Nanobody design against a DUF4844 domain-containing protein

The target is a DUF4844 domain-containing protein from a Bacteroidota bacterium.

Target sequence: MKKLLFFFISLFALHSVAVNKENKLQNNSPENIITGKLESFIKEKKFQPDEVLMYPGINSKPLKTKLTELVNESAKDFMQVAASNPSDESYQIKIKAGLERFNTYYSELSSEDLDRIYHYFEQLIEIVGLKNPGNYLKKWRYG

Starting nanobody, numbered sequentially along the chain: EVQLVESGGGVVQPGGSLRLSCVASRIDFSKYGYAWYRQTPGNQRDWLATIFRDGDTNYADSVKGRFTVSRDNAKNTVYLQMNSLRPEDTALYYCRDKKDDYWGQGTLVTVSS

Backbone model:
């Protein structure tokens, strides 16, 4: 009795779940999933204290705001690539352009700030599942 | 600790040239990049040029075509060749390593008639 009722409920729930999964798969194509993750990344506050990373944060509100804008501009670059013609090379071009935006701020950045920017770019690479990010991230940070 | 010593600054007339040197010690020089900056009184240090370990270079628009960064791994030295100098190039010039982000003491360049 309970197994038979469970099968009917599970069949209804499986049909509803299958329809929802099918709708999610249709609405959550690889591009849409990536765009959603990048939008969430943009909404997160940046350069806050982080005990796991042992990052003290940035106290200067103007500097924090500006650096957040630069990181988020790179996330928007990744959204554009994901929506148009994604390739390892297309993402690598955006990684380079994005990291170079920080060059004029370099004198205001501690080693911890530079490492934090490095980690933000590792997050972007992970979000889009980039198989070959190239060497520019490490090169920019260390040479 | 990484140590960086800049030299080669001096007084030069507009249109002149100078070559700055940055000697690095206590670092595996060939494994890292280096960058040049300059600073005028009361202002932030402005980035000028970067040289990477592979010899690739990048320049600020304000100096592109006039300044050339280079390196000699055998001498643990980074150079900044500055041509067509202008009065606005008058500044204290610094190098910075990309391993631990240390600064040198700076070398003064004065461009005046």
């Amino acid at each position: 009795m309970k197994k038979l009722l469970f099968f009917f409920i599970s069949l209804f729930a499986l049909h509803s779940v299958a329809v929802n999964k099918e709708n999610k798969l249709q609405n959550n194509s690889p591009e849409n999933i990536i765009t959603g993750k990048l939008e969430s990344f943009i909404k997160e506050k940046k350069f806050q204290p982080d005990e796991v990373l042992m990052y003290p944060g940035i106290n200067s509100k103007p500097l924090k705001t500006k650096l957040t804008e630069l990181v988020n501009e790179s996330a928007k670059d990744f959204m554009q690539v994901a929506a148009s013609n994604p390739s390892d090379e297309s993402y690598q071009i955006k990684i380079k352009a994005g990291l170079e935006r920080f060059n004029t701020y370099y004198s205001e950045l501690s080693s911890e700030d530079l490492d934090r920017i490095y980690h933000y770019f590792e997050q972007l690479i992970e979000i889009v599942g980039l198989k070959n990010p190239g060497n520019y991230l490490k090169k920019w940070r260390y040479g | 600790e990484v140590q960086l010593v800049e030299s080669g600054g001096g007084v030069v007339q507009p249109g002149g040239s100078l070559r700055l040197s940055c000697v690095a010690s206590r670092i595996d020089f060939s494994k890292y990049g280096y960058a040049w900056y300059r600073q005028t009184p009361g202002n932030q240090r402005d980035w000028l040029a970067t040289i990477f370990r592979d010899g690739d270079t990048n320049y600020a628009d304000s100096v592109k075509g006039r300044f050339t960064v280079s390196r000699d791994n055998a001498k643990n030295t980074v150079y900044l060749q500055m041509n067509s100098l202008r009065p606005e190039d008058t500044a204290l010039y610094y190098c910075r390593d990309k391993k631990d982000d240390y600064w040198g003491q700076g070398t003064l360049v004065t461009v005046s008639s």

All structures and outcomes described here are computed predictions, and none has been measured.

The first design makes F52Y/R53H in the binder's CDR2, and computed binding goes up sharply. Phe52 lay against target Tyr136 and Lys139, whereas Tyr52 lies against Lys139 and Gly143. His53 keeps the arginine's backbone hydrogen bond to target Gly143, adds another to that residue's backbone and packs against Lys139. Removing a positive charge near this lysine may help, though neither substitution is tested alone. Both are carried forward.

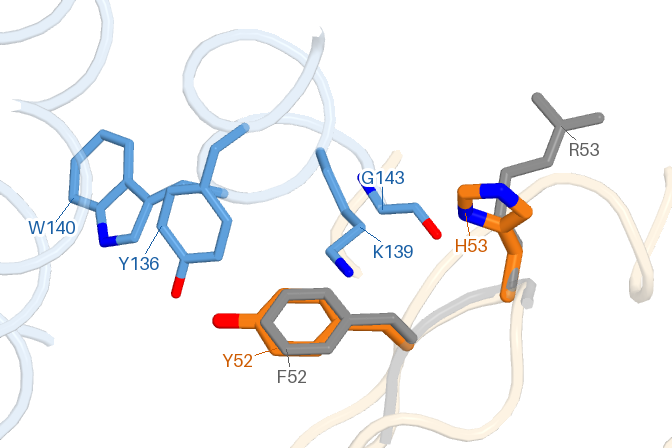
F52Y/R53H near target Tyr136, Lys139 and Gly143, with old side chains gray, new ones orange and target residues blue. Only one of the repeated predictions is pictured each time, with dashes for its possible hydrogen bonds; the discussion ignores those that don't recur across predictions.

With Y32F/Y52E, the modelled interface deteriorates badly. Binder Tyr32, in CDR1, rested on target Tyr142, and Tyr52 on Lys139 and Gly143. The variant has no reliable pose. Glutamate could in principle pair with the lysine, but it gives up the ring's packing surface, which may matter more.

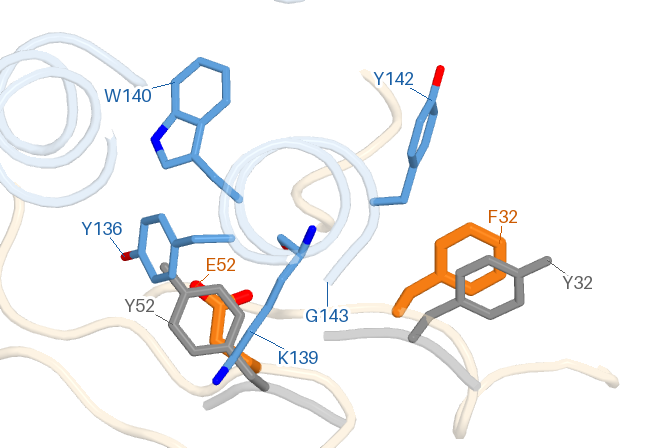
Y32F/Y52E beside target Lys139, Tyr142 and Gly143.

K98Q, in CDR3, is predicted to weaken binding greatly. Binder Lys98 donated a hydrogen bond to the backbone of target Trp140 and lay along Tyr142. With the shorter, neutral glutamine, no dependable pose emerges, suggesting that this arrangement relies on the lysine.

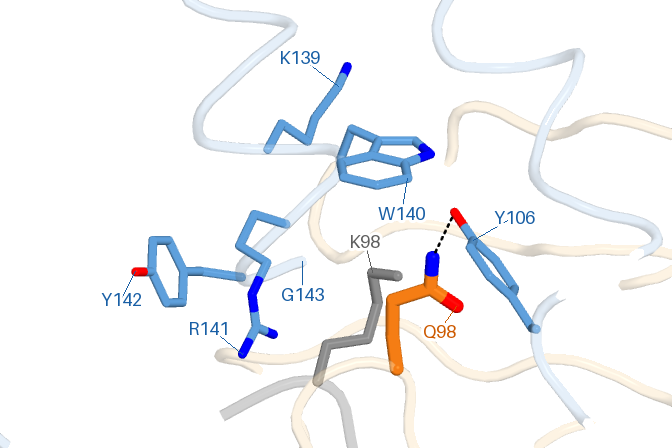
K98Q near target Trp140 and Tyr142.

Next comes Y52S/D101N, and computed binding goes down steeply. The binder's small Ser52 still meets target Gly143 but no longer Lys139. In CDR3, Asn101 keeps the aspartate's hydrogen bond to target Ser111 but, being uncharged, loses the salt bridge to Arg141. Either loss could be responsible.

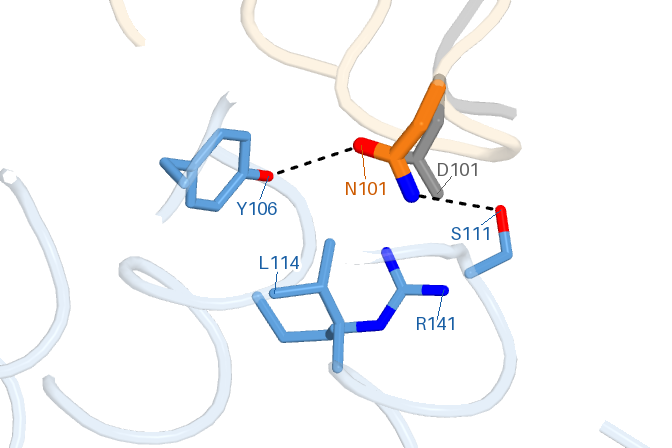
D101N with target Ser111 and Arg141.

G33S, in CDR1, makes the modelled interface deteriorate severely. Binder Gly33 formed a backbone-to-backbone hydrogen bond with target Tyr142, and the serine variant cannot be placed with confidence. Such a close approach may leave little room for a side chain.

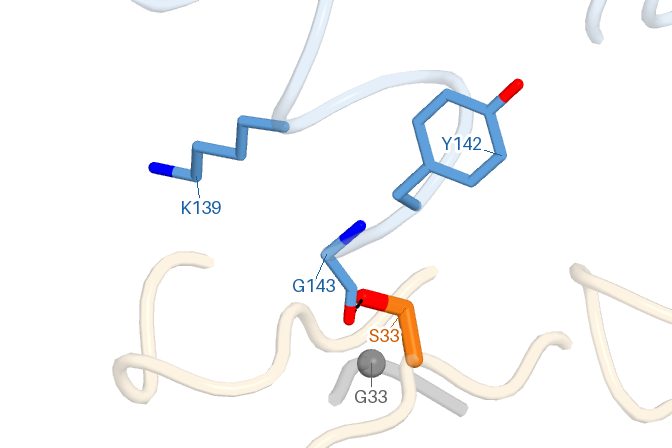
G33S beside target Tyr142 and Gly143.

The combination N58G/Y59H/K98Q is predicted to strengthen binding. In CDR2, Gly58 gives up the asparagine's hydrogen bond to target Glu100, and position 59 makes no lasting contact before or after. Gln98 only grazes target Lys139 and Trp140. The binder shifts, losing the bond between its Gly33 and target Tyr142. Its framework Tyr37 moves from target Tyr106 to Asn103, hydrogen bonding to the backbone there, and its Trp47 settles on Glu100.

Since K98Q alone was harmful, one or both of its companions must change its effect, perhaps by permitting a pose that does not need the lysine. This becomes the best design so far, with all three substitutions kept.

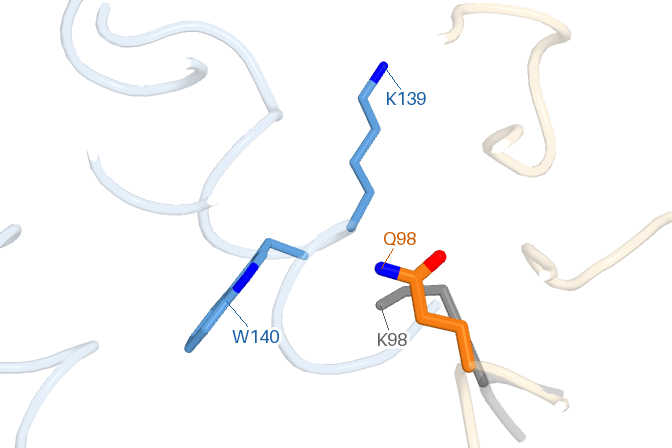
K98Q near target Lys139 and Trp140, with the old binder superimposed on the new pose.

On this background, G33S/Y52M/R96K sends computed binding far down, and no credible pose remains. Binder Tyr52 had been hydrogen bonding to target Glu100, which methionine cannot do in the same way. CDR3 Arg96 had bonded to and packed on target Tyr106, while Gly33 only brushed Gly143. The three effects cannot be separated.

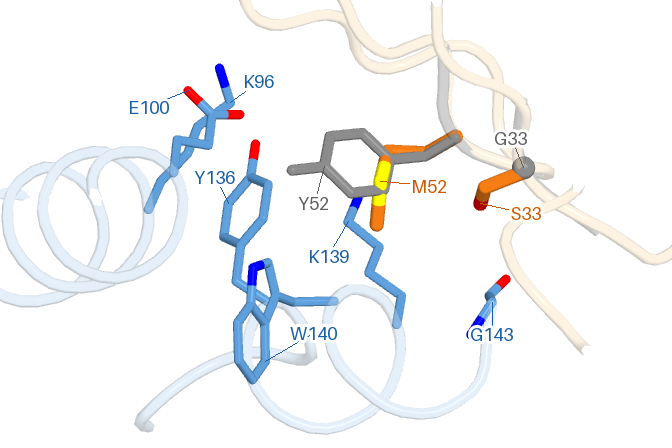
G33S/Y52M, overlaid on the earlier pose, near target Glu100, Lys139 and Gly143.

Under Y32F/G58P/K99L, the modelled interface deteriorates markedly. Binder positions 32 and 58 remain peripheral, and CDR3 Leu99 packs on target Tyr142, which the lysine scarcely reached. However, the pose shifts: binder Tyr37 returns from target Asn103 to Tyr106, and Trp47 leaves Glu100. The new packing apparently does not repay these framework losses.

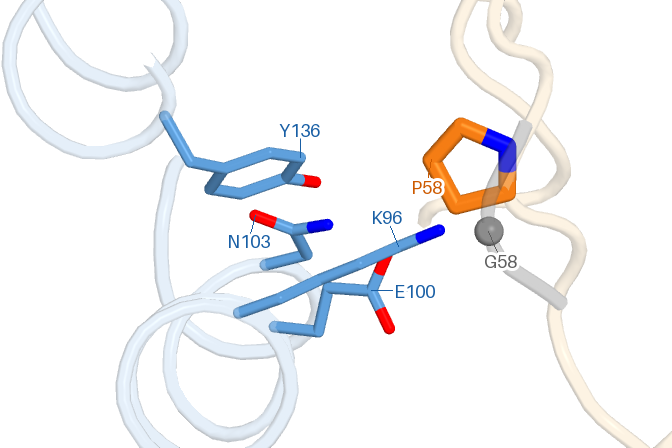
G58P near target Lys96, Glu100 and Asn103.

Q98L alone makes computed binding go up. Like the glutamine, binder Leu98 touches the target only lightly, now around Lys139 and Arg141 to Gly143. The gains lie elsewhere, as binder Asp101 hydrogen bonds to target Tyr106 and framework Trp103 packs against that ring. Leucine may help indirectly by seating CDR3 better, and it joins the best design so far.

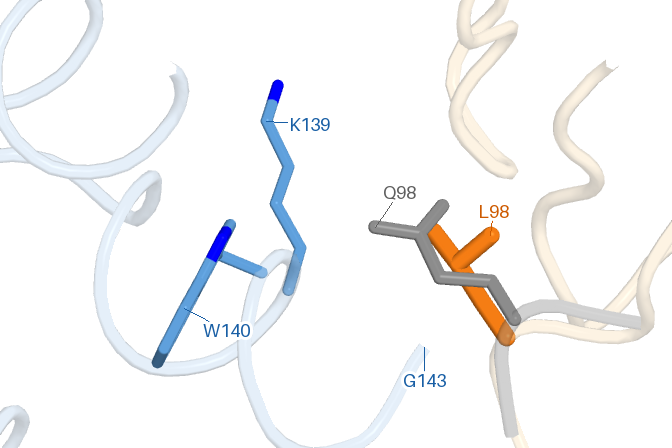
Q98L near target Lys139, Trp140 and Gly143.

Y32S/G58I is predicted to weaken binding substantially. Binder Ser32 is as marginal as the tyrosine was. Ile58 packs on target Glu100, but binder Trp47 loses that residue and its backbone hydrogen bond to Thr104, and Tyr37 stops packing on Asn103. The branched side chain may crowd out the framework, though Y32S could also contribute.

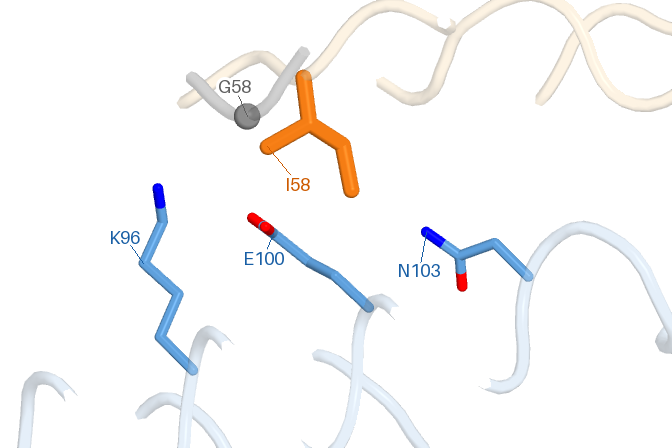
G58I beside target Lys96, Glu100 and Asn103.

With K31N/G33Y in CDR1, computed binding goes down a long way, and the model finds no convincing pose. Binder Lys31 and Gly33 each only skimmed target Gly143, so lost contacts do not explain the result.

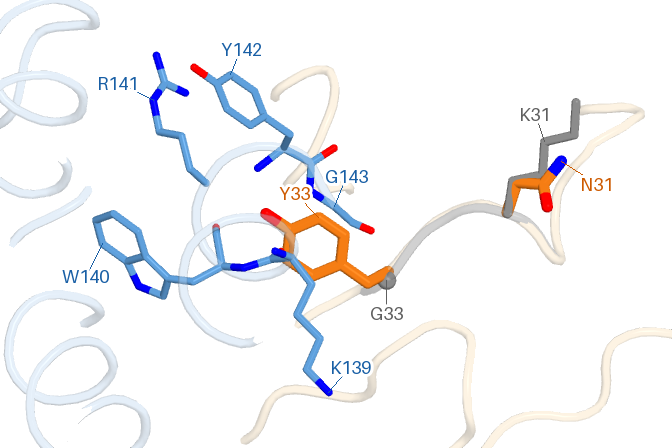
K31N/G33Y, overlaid on the earlier pose, near target Tyr142 and Gly143.

D101W causes the modelled interface to deteriorate drastically, leaving no trustworthy pose. Binder Asp101 both packed against target Tyr106 and hydrogen bonded to it. A bulky indole offers no comparable acceptor and may not fit.

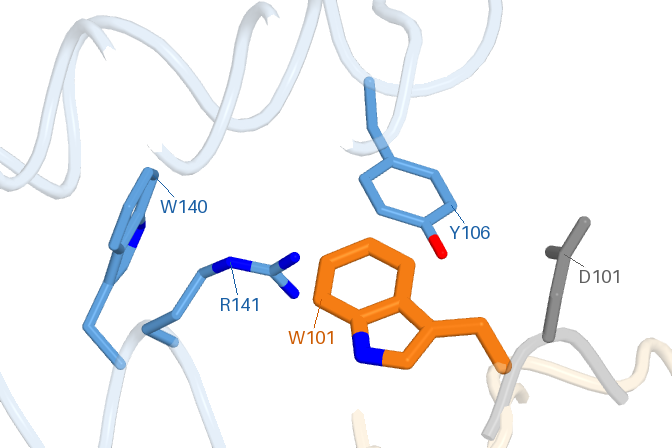
D101W, overlaid on the earlier pose, near target Tyr106 and Arg141.

D101L is predicted to weaken binding considerably. Leucine is nearer aspartate's size and a pose survives, but it leaves target Tyr106 and merely brushes Leu114. Binder Arg96 also loses its hydrogen bond to Tyr106, and Tyr52 its bond to Glu100. Together with the tryptophan result, this suggests that the carboxylate's polar chemistry matters beyond its size.

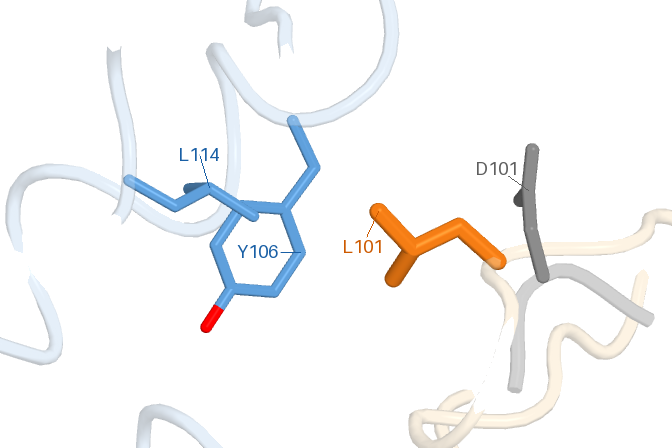
D101L with target Tyr106 and Leu114.

For Y52F/D56A, computed binding goes down heavily and no clear pose is found. Phe52 lacks the hydroxyl that can bond to target Glu100, and Ala56 cannot keep the aspartate's hydrogen bond to target Tyr136. Either of these CDR2 interactions may be important.

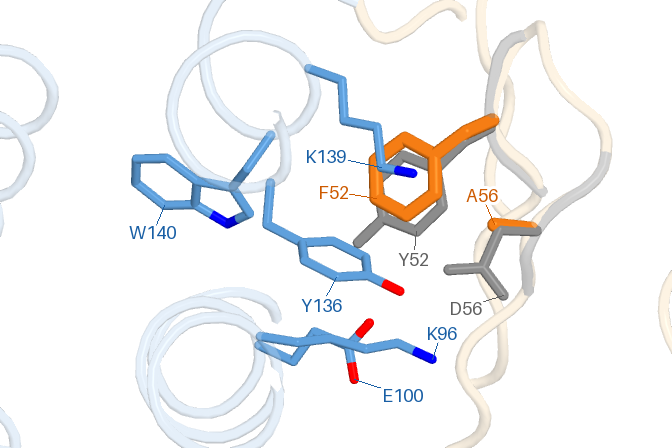
Y52F/D56A, overlaid on the earlier pose, near target Glu100, Tyr136 and Lys139.

G58N restores the starting residue, and the modelled interface deteriorates greatly, with no secure pose. Binder Gly58 hardly touched target Lys96 and Glu100, so its value probably lies in the space or backbone freedom it provides. Asparagine bonded to Glu100 in the original pose but appears not to suit the shifted one.

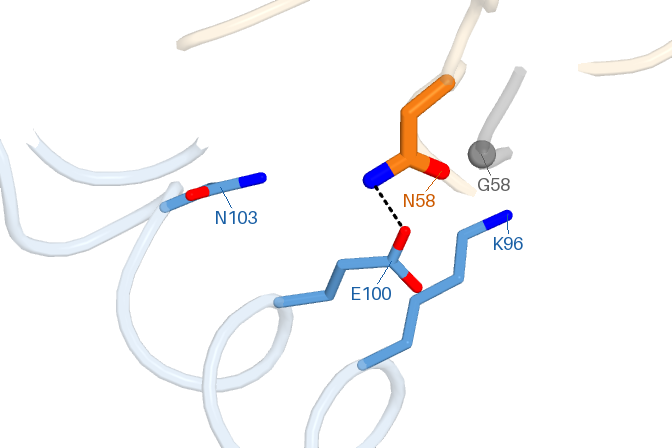
G58N near target Lys96 and Glu100.

G33Y by itself is predicted to weaken binding by a wide margin. The new ring packs on target Tyr142 and Gly143, where glycine made almost no contact. Yet binder Tyr52 loses its hydrogen bond to target Glu100, Asp56 its bond to Tyr136, and Tyr37 its packing on Asn103. The added bulk seems to lever the binder off more useful contacts.

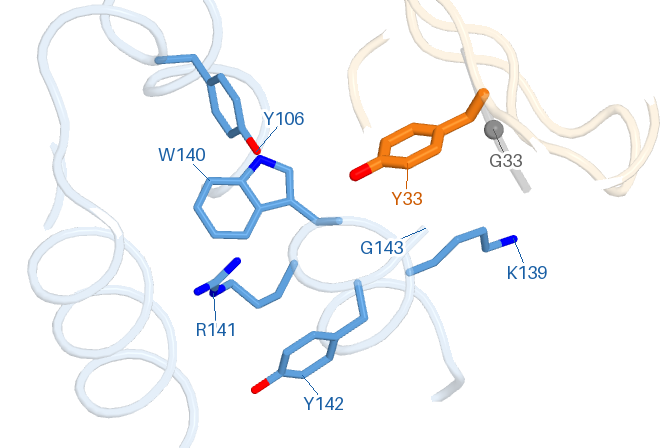
G33Y beside target Tyr142 and Gly143.

With Y52K, computed binding goes down dramatically and the pose becomes uncertain. Binder Tyr52 bonded to target Glu100 while packing on Lys139. Lysine might pair with the glutamate, but it removes the ring and brings a like charge close to Lys139.

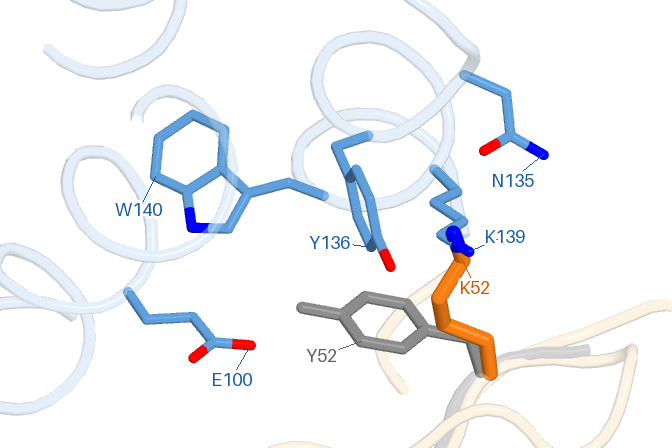
Y52K, overlaid on the earlier pose, near target Glu100 and Lys139.

H53Y/G58A makes the modelled interface deteriorate strongly. Binder Tyr53 keeps the histidine's packing on target Lys139 and adds a hydrogen bond to Asn135, while Ala58 packs on Glu100. The framework contacts lost with Y32S/G58I disappear again, hinting that even a methyl group at 58 is too much, although H53Y is not excluded.

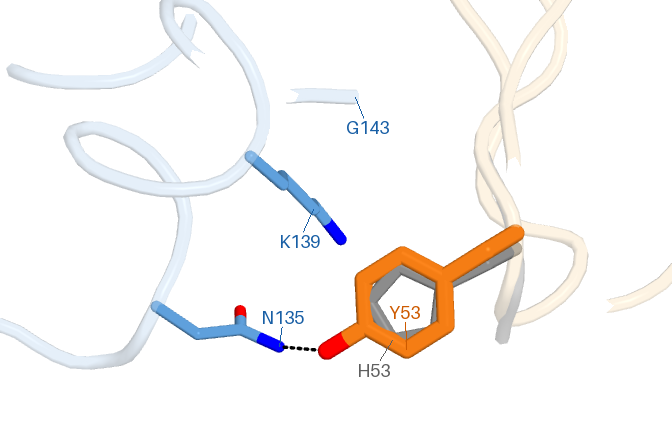
H53Y with target Asn135, Lys139 and Gly143.

The best design overall is the one produced by Q98L. It differs from the start by F52Y/R53H/N58G/Y59H/K98L, has a confidently modelled interface and is predicted to bind far better.

Final sequence: EVQLVESGGGVVQPGGSLRLSCVASRIDFSKYGYAWYRQTPGNQRDWLATIYHDGDTGHADSVKGRFTVSRDNAKNTVYLQMNSLRPEDTALYYCRDLKDDYWGQGTLVTVSS

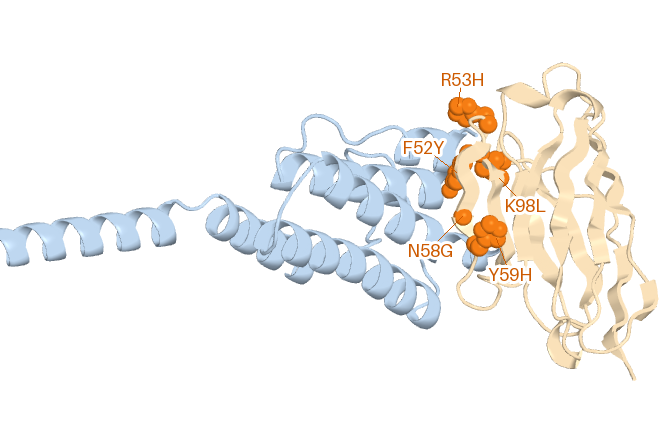
The final complex, with the target pale blue, the binder pale orange and side chains that differ from the start as orange spheres.

The predictions favor a binder that uses its framework as well as its loops. Aromatic Tyr37 and Trp47 cover the target helix at Glu100, Asn103 and Thr104, while binder Arg96, Asp101 and Trp103 gather around target Tyr106, with a small hydrogen bond acceptor preferred at 101. In CDR2, tyrosine at 52 bonds to target Glu100 and, with His53, packs on Lys139. Binder Asp54 forms a salt bridge with that lysine, Asp56 bonds to target Tyr136, and the backbone of Thr57 bonds to target Lys96.

The predictions also favor glycine at binder positions 33 and 58 and, in the shifted pose, leucine over glutamine at 98. They argue against hydrophobic residues at 101, replacing Tyr52, and adding side chains that gain a local contact at the expense of the framework's hold on the target helix.